Scientist: The target chain ends in a tryptophan, and the binder gathers several side chains around it. The target is penicillin-binding protein activator LpoB from a Latescibacteria bacterium, and the binder is a three-helix minibinder of 70 residues.

Target sequence: MRPGGARAQEWVGPVLDKMMRKVPFWLLALGCSYYSFSGGGLPPHIRTVSVPPFEPGKVQVVVPGMEEELARAVVDTLLAGTSLKVVGGGADAVLEGKVVKVSEEPFTYTPDEMAKQWKLSITLRVRFEDVVKRRVLWEDELTVWGVYREGEGREEALEEAKRMLAEEVVGRLLGGW

Starting binder: DLEELLERFLELVERVRSRAARLKAAWLIRRIERAQGGRSPRFDPSRMSRKARRRIRRRLEAAIRELEAQ

Structure prediction before any mutation:
Amino acid sequence: MRPGGARAQEWVGPVLDKMMRKVPFWLLALGCSYYSFSGGGLPPHIRTVSVPPFEPGKVQVVVPGMEEELARAVVDTLLAGTSLKVVGGGADAVLEGKVVKVSEEPFTYTPDEMAKQWKLSITLRVRFEDVVKRRVLWEDELTVWGVYREGEGREEALEEAKRMLAEEVVGRLLGGW
Amino acid sequence: DLEELLERFLELVERVRSRAARLKAAWLIRRIERAQGGRSPRFDPSRMSRKARRRIRRRLEAAIRELEAQ
């Protein structure tokens, strides 16, 4: 049994059950393999980063502590996946964020189950600024979503969505491709 | 063509040990999923616009070049 039976389910949707599963299996493996690392592709003068509190936005669904938990997830991912130091001030770069969307909506119905699945979506607007060279390196809106069953697994889906969003933010910060 | 690039990319990512490269790969894979509608475990480039396919091709080519150089 998987932990949290309603994980963010982008990798295990209904189509996945019918497919040969070549791509989704590799995608899942990526999520599990980042505990050991060596240096990233950041400009060499950026060695420290600050992550100020993320701003709340006007959202459909209020999740208490979302902004703080997302910022913490981003910091944790930075510390685990990069050589950057996270500092409170005087950093070489600043990563700012604003939670601009949190929504839940019906996703699918299955006649044999009668239960609805729900789609949970989180959008974070992020801005990465090089303080040393005084320029914005990039600005983006990043959205993740997950599916959970009516009445179970919402908290697990939220945690997985936050983790996935933090990984995407840090992946973008490292330069993307 | 685009399917072949994706298969090569995933092959390289599976073998890479760099945590930074794996985080960048997670980002790119998420972009590809969004470009094709985000719901299919199978890669289906026909669900992408011509502009999106061109952009994804460029990104995959760049990723493959970087990963092969390591």
């Amino acid at each position: 049994m998987r932990p949290g039976g309603a994980r963010a389910q982008e990798w295990v949707g209904p189509v996945l059950d019918k497919m040969m599963r070549k791509v989704p299996f590799w995608l899942l493996a990526l999520g599990c393999s980042y505990y050991s690392f060596s240096g990233g592709g950041l400009p060499p003068h950026i060695r420290t980063v600050s992550v100020p509190p993320f701003e709340p936005g006007k959202v459909q669904v209020v999740v208490p502590g979302m902004e703080e938990e997302l910022a913490r997830a981003v910091v944790d991912t930075l510390l685990a996946g990069t050589s950057l130091k996270v500092v409170g001030g005087g950093a070489d770069a600043v990563l700012e964020g604003k939670v601009v969307k949190v929504s839940e909506e019906p996703f699918t119905y299955t006649p044999d189950e009668m239960a609805k699945q729900w789609k949970l979506s989180i959008t974070l607007r992020v801005r990465f600024e090089d303080v040393v060279k005084r320029r914005v390196l990039w600005e983006d809106e990043l959205t993740v979503w997950g599916v959970y069953r009516e009445g179970e697994g919402r908290e697990e889906a939220l945690e997985e969505a936050k983790r996935m969003l933090a990984e995407e933010v840090v992946g973008r910060l490292l330069g993307g491709w | 063509d685009l399917e072949e690039l994706l298969e090569r990319f995933l092959e390289l990512v599976e073998r890479v040990r760099s945590r930074a490269a794996r985080l960048k790969a997670a980002w790119l894979i998420r972009r590809i999923e969004r470009a094709q509608g985000g719901r299919s475990p199978r890669f289906d480039p026909s669900r992408m616009s011509r502009k999106a396919r061109r952009r994804i091709r460029r990104r995959l080519e760049a990723a493959i070049r970087e990963l092969e150089a390591q």

Colleague: That tryptophan is Trp177, and all three binder helices reach it, while the second also lies across the target's helices. Every structure and binding effect here is computed, and none is measured.

Scientist: The starting design is the current lead. Tighter or looser binding after L67V?

Colleague: Neither, really, by prediction, so Leu67 stays. In the third helix, valine meets the target's Trp177 just as leucine does, suggesting that a shorter hydrophobic side chain suffices. The binder shifts: its Trp27 gains contact with Trp177, its Ala25 loses that contact, and its Arg19 leaves the target's Ala80.

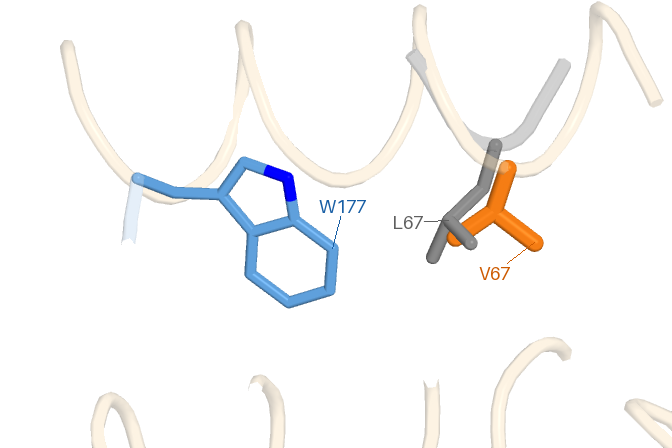
L67V beside the target's Trp177, with the old side chain gray, the new one orange and target residues blue. Each close-up shows one of several predicted models, with close polar atoms joined by dashes; some don't hold up in repeat predictions, and the text doesn't count them.

Scientist: What consequence do A63V and E66L together have for binding?

Colleague: Predicted binding becomes much weaker. Both original residues, in the third helix, touch the target's Trp177, and Glu66 hydrogen-bonds to it. The variant has no reliable placement on the target. Leucine cannot make that bond and valine may crowd the ring, but I can't separate the two effects.

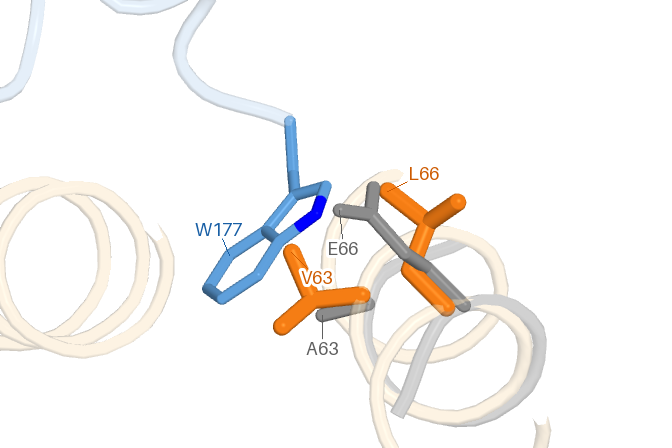
A63V and E66L, laid onto the earlier pose, near the target's Trp177.

Scientist: After I29D, does the binder bind more or less avidly?

Colleague: Less avidly, the prediction suggests. Ile29, in the second helix, rests against the target's Trp11. With aspartate, the binding arrangement becomes uncertain. A short, charged side chain is probably a poor partner for that broad hydrophobic ring.

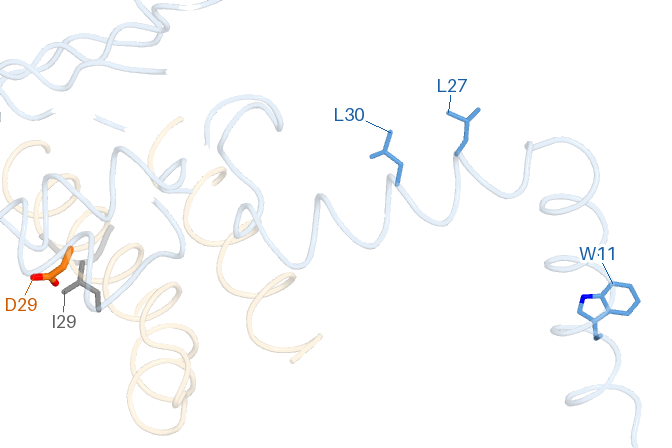
I29D with the target's Trp11, Leu27 and Leu30.

Scientist: What is the net effect when the current lead becomes the R22D, K24L variant?

Colleague: A large predicted loss in binding. Both positions are in the second helix. Arg22 has no consistent target contact, but Lys24 lies along the target's Leu174, Gly176 and Trp177. The variant finds no dependable fit. Losing the lysine's long reach may matter, as may the drop in positive charge.

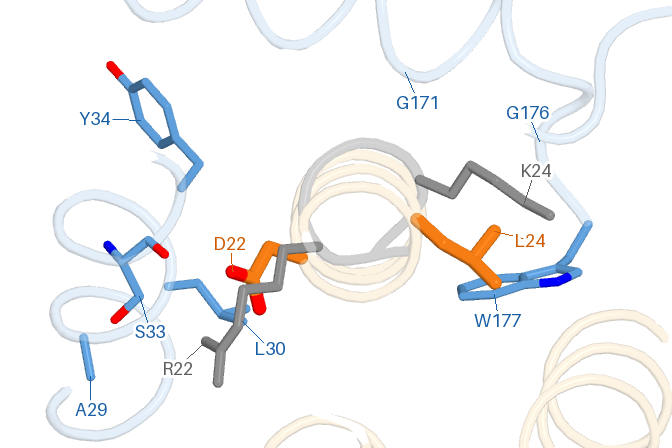
R22D and K24L, laid onto the earlier pose, with target residues including Tyr34, Gly176 and Trp177.

Scientist: Would F9Y hurt how this binder sticks to the target?

Colleague: Yes, it's predicted to hurt badly. Phe9 reaches from the first helix to the target's Trp177, and with tyrosine the complex is no longer modelled convincingly. The only addition is a hydroxyl, so I infer that it lacks either room or a hydrogen-bond partner.

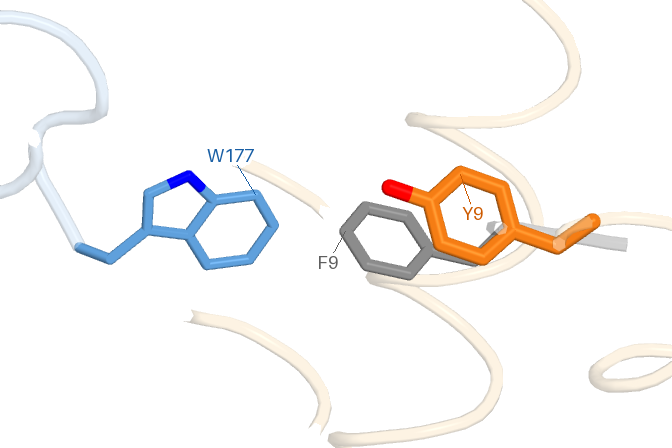
F9Y beside the target's Trp177.

Scientist: Tighter or looser with W27L and R59W?

Colleague: Much looser, as modelled. Trp27, in the second helix, covers the target's Glu168, Gly171, Arg172 and Gly176. Arg59, in the third, lies against Trp177 and hydrogen-bonds to its backbone. No trustworthy arrangement emerges for the variant. Tryptophan is unlikely to reproduce the arginine's bond, though either mutation could be responsible.

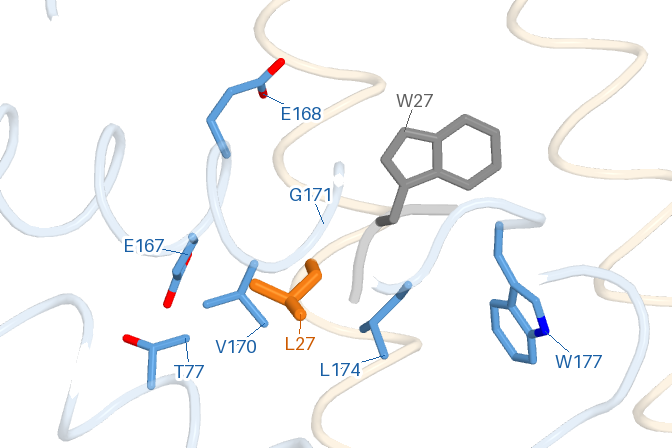
W27L among target residues including Glu168, Gly171, Leu174 and Trp177.

Scientist: What does A20L do to binding?

Colleague: Binding is expected to become far weaker. Ala20, in the second helix, only grazes the target's Phe37, Gly81 and Leu174. Leucine might seem a way to fill that gap, yet it leaves the binder without a clear placement. The gap is probably too small for it.

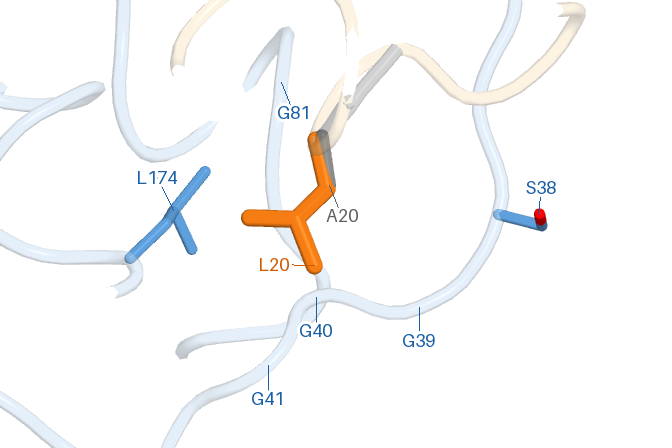
A20L, laid onto the earlier pose, near the target's Ser38 to Gly41, Gly81 and Leu174.

Scientist: After A20Y with P41R, is binding more or less avid?

Colleague: Much less avid in the prediction, and the docking is again uncertain. Tyrosine is bulkier still than leucine, which fits the idea of little room around the binder's Ala20. Its Pro41 has no regular target contact, but replacing a loop proline could alter the backbone, so that mutation may contribute.

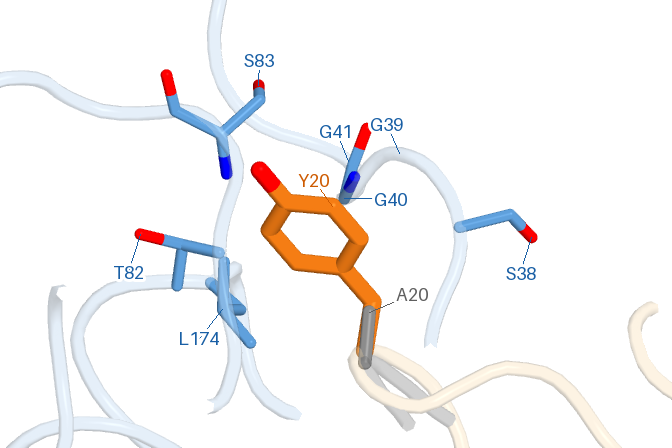
A20Y, laid onto the earlier pose, near the target's Ser38 to Gly41, Thr82, Ser83 and Leu174.

Scientist: What is the net effect of S18E plus L28W?

Colleague: A heavy net loss in computed binding. Ser18 sits in a binder loop with no lasting target contact, while Leu28, in the second helix, touches the target's Trp177. The variant has no well-defined position. A large ring could crowd Trp177, or glutamate could disturb the turn into that helix.

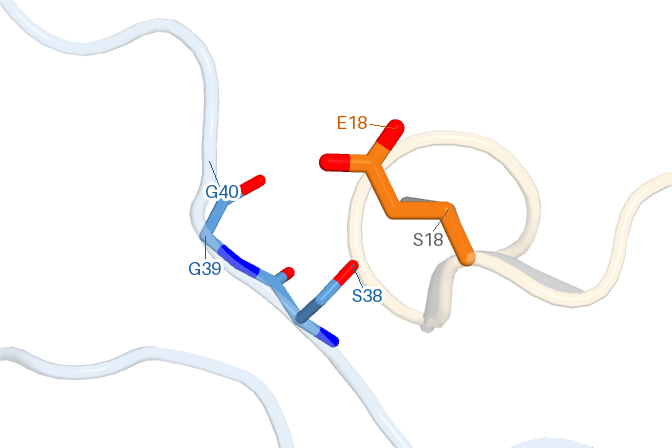
S18E, laid onto the earlier pose, near the target's Ser38, Gly39 and Gly40.

Scientist: Would E14Q with R19W hurt?

Colleague: Yes, severely, according to the prediction. Glu14, in the first helix, has no steady partner on the target in the current lead. Arg19, early in the second, lies over the target's Ala80 and Gly81. The variant can't be placed with confidence. A rigid ring may not settle where flexible arginine does, but that mutation isn't isolated.

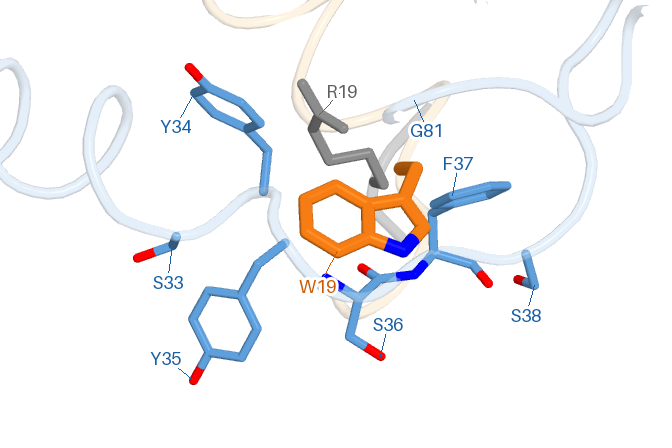
R19W, laid onto the earlier pose, near the target's Ser33 to Ser38 and Gly81.

Scientist: Tighter or looser after F9I and I29Y?

Colleague: Neither, really; predicted binding is about level, so the current lead stands. Ile9 gives up the phenylalanine's contact with the target's Trp177, while Tyr29 keeps the contact with Trp11. As the binder shifts, its Ala25 leaves Trp177 and its Arg31 switches salt bridges from the target's Asp140 to Glu168. Both mutations may be tolerated, or one may offset the other.

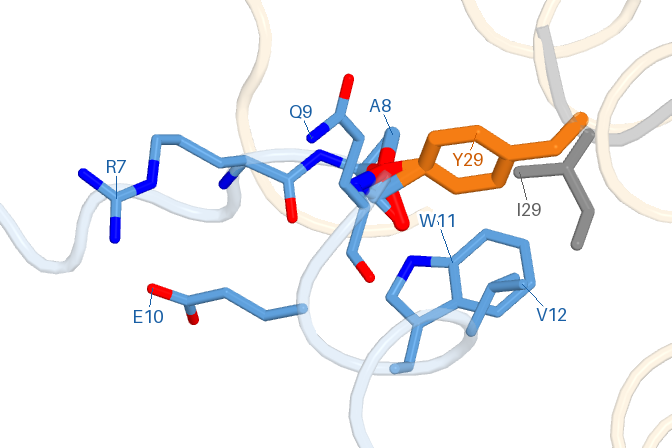
I29Y, with the old binder laid onto the new pose, beside the target's Arg7 to Val12, including Trp11.

Scientist: What consequence does L23F have?

Colleague: Modelled binding becomes weaker. Leu23, in the second helix, nestles among the target's Thr77, Gly81, Glu167, Val170 and Leu174. With phenylalanine, the fit is unresolved. Both are hydrophobic, so shape is the likely issue, with the hollow suiting a branched side chain better than a flat ring.

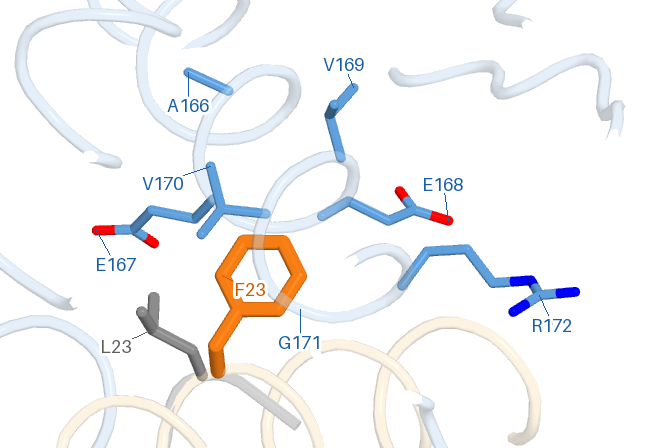
L23F, laid onto the earlier pose, against the target's Ala166 to Arg172.

Scientist: After R22K and K24E, does it bind more or less avidly?

Colleague: Far less avidly, the computation suggests, with no credible arrangement. R22K keeps the charge at a position without a firm target contact. K24E reverses the charge beside the target's Leu174, Gly176 and Trp177, near the chain's acidic end. Both variants that remove the binder's Lys24 fare very poorly, which points to it, although both also change Arg22.

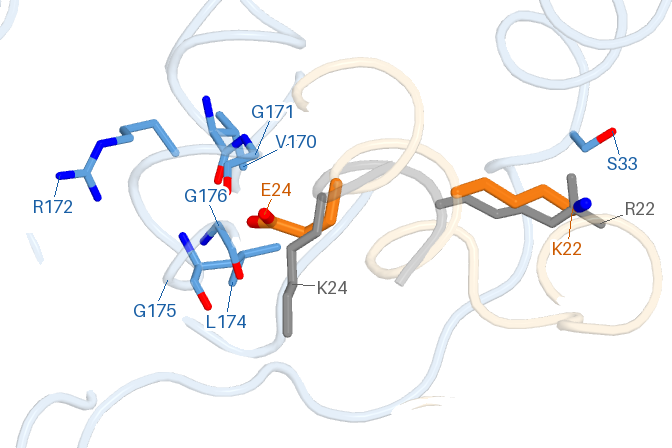
R22K and K24E, laid onto the earlier pose, near the target's Ser33 and Val170 to Gly176.

Scientist: What is the net effect of F9W with R34F?

Colleague: A net loss in predicted binding, and the binder's position is in doubt. Tryptophan, like tyrosine, adds bulk and a polar group where Phe9 meets the target's Trp177. In the second helix, phenylalanine cannot supply Arg34's side-chain hydrogen bond to the backbone of the target's Thr143. Either could explain it.

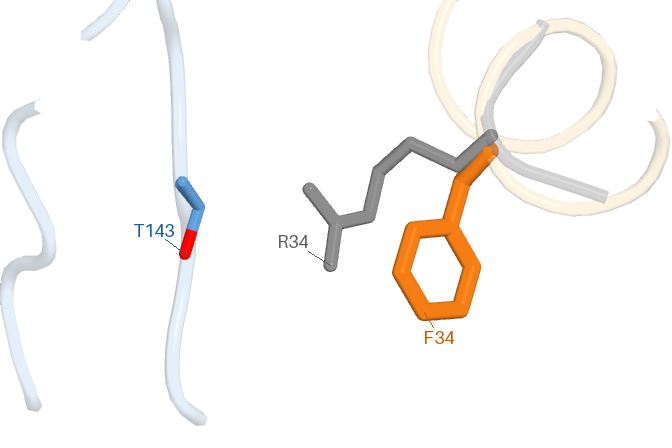
R34F, laid onto the earlier pose, beside the target's Thr143.

Scientist: Would E33I hurt?

Colleague: Yes, it's predicted to hurt. Glu33, in the second helix, merely brushes the target's Trp11, and the isoleucine variant has no secure placement. So faint a contact doesn't explain the loss.

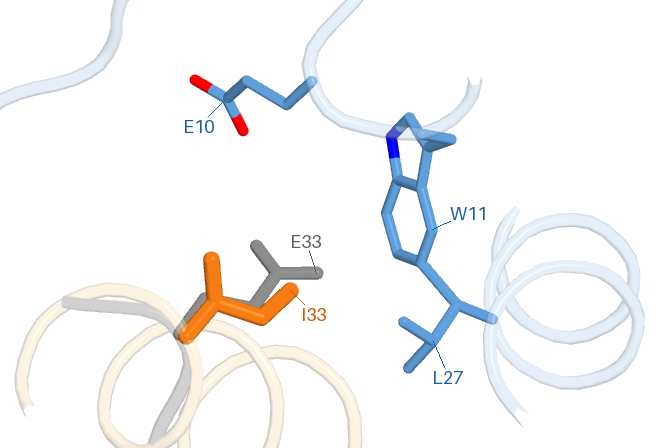
E33I, laid onto the earlier pose, near the target's Glu10, Trp11 and Leu27.

Scientist: Tighter or looser after R39P and A63G?

Colleague: Much tighter by prediction, and this variant becomes the current lead. In the binder's loop, Arg39 touches only the target's Trp145, whereas Pro39 sits against Phe107, Lys119, Trp145 and Val147. A compact, nonpolar ring plausibly suits that largely hydrophobic strand surface. Gly63 only skims the target's Trp177, and as the binder moves, its Ala25 and Leu28 leave that residue while its Trp27 reaches it. Proline's new contacts are suggestive, but the gain belongs to the pair.

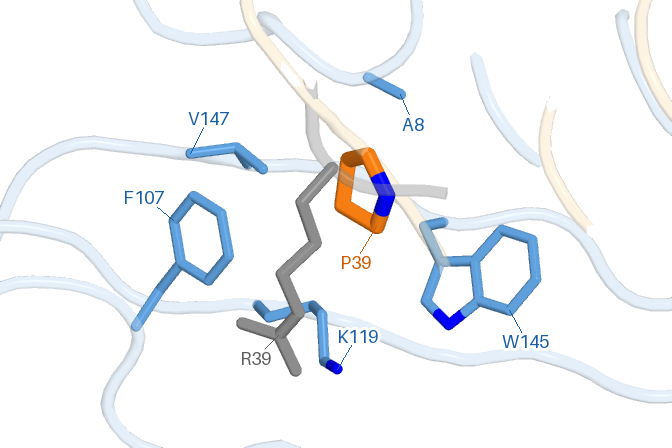
R39P, with the old binder laid onto the new pose, near the target's Phe107, Lys119, Trp145 and Val147.

Scientist: What consequence does W27A have for this lead?

Colleague: Predicted binding becomes stronger, so W27A is carried forward too. Alanine keeps the contacts with the target's Glu168, Gly171 and Arg172 but gives up Gly176 and Trp177. The binder resettles: its Ile29 reaches the target's Leu16, and its Arg31 trades the Asp140 salt bridge for contact with Arg172, despite their like charges. I infer that a small side chain lets the helices nest better. The earlier W27L is larger and comes with R59W, so it doesn't contradict this.

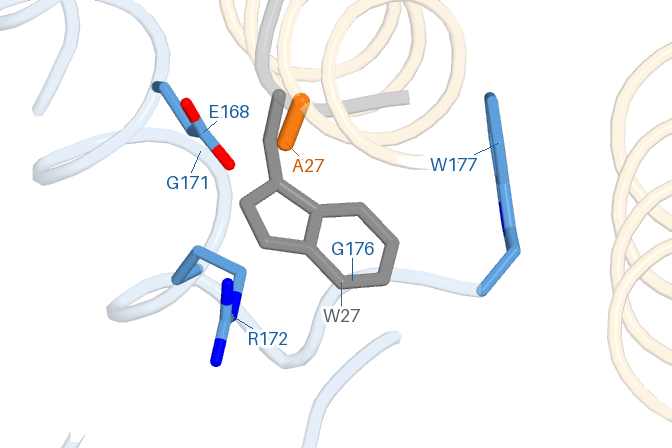
W27A with the target's Glu168, Gly171, Arg172, Gly176 and Trp177.

Scientist: After R30N, does the binder bind more or less avidly?

Colleague: Much less avidly, as computed, so Arg30 stays. From the second helix, arginine lies along the target's Met164 and Glu168. Asparagine keeps Met164 and gains a hydrogen bond to Glu167, but loses Glu168. The binder also shifts, its Ala27 leaving the target's Gly171 and Arg172, and its Arg31 leaving Arg172. The new bond apparently can't replace a long, positive side chain beside those glutamates.

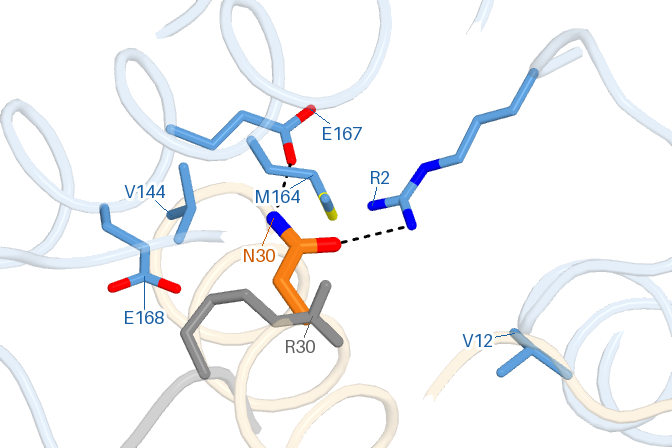
R30N among target residues including Met164, Glu167 and Glu168.

Scientist: Which design comes out best overall?

Colleague: The one carrying W27A, R39P and A63G. It is predicted to bind far better than the starting design, and its interface is modelled with confidence.

Final binder: DLEELLERFLELVERVRSRAARLKAAALIRRIERAQGGPSPRFDPSRMSRKARRRIRRRLEAGIRELEAQ

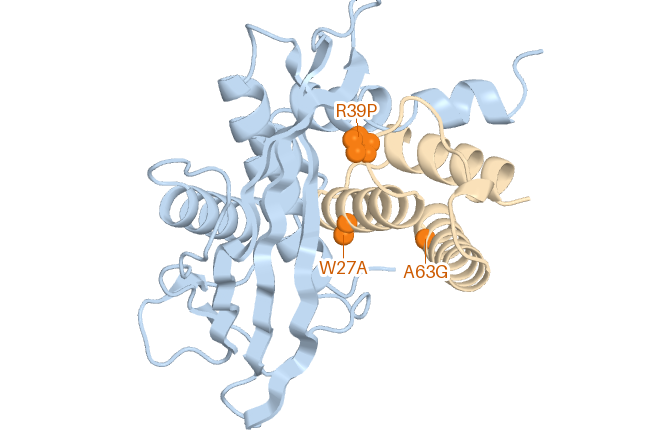
The whole final complex, with the target pale blue, the binder pale orange and the side chains that differ from the start as orange spheres.

Scientist: So what does this target want from a binder?

Colleague: The predictions favor a closely fitted second helix. That means leucine at binder position 23, in the hollow by the target's Thr77 and Leu174, small alanines at 20 and 27, and a long, positive arginine at 30, along the target's Met164 and Glu168.

They also favor company for the target's tryptophans. Trp177 is met by the binder's Phe9, Lys24 and Leu67, with hydrogen bonds from Arg59 and Glu66. Trp11 takes hydrophobic partners, including the binder's Leu6, Leu10, Ile29, Ile32 and Phe43. Trp145 is met by the binder's Glu33, Arg34 and Pro39, the proline being favored together with glycine at 63.

As for what to avoid, single mutations argue against leucine at binder position 20, phenylalanine at 23, tyrosine at 9, aspartate at 29, asparagine at 30 and isoleucine at 33. Replacing the binder's Lys24, Arg34, Arg59 or Glu66 also looks risky, though that evidence comes only from paired mutations. Overall, the predictions favor side chains that match the available space over added bulk.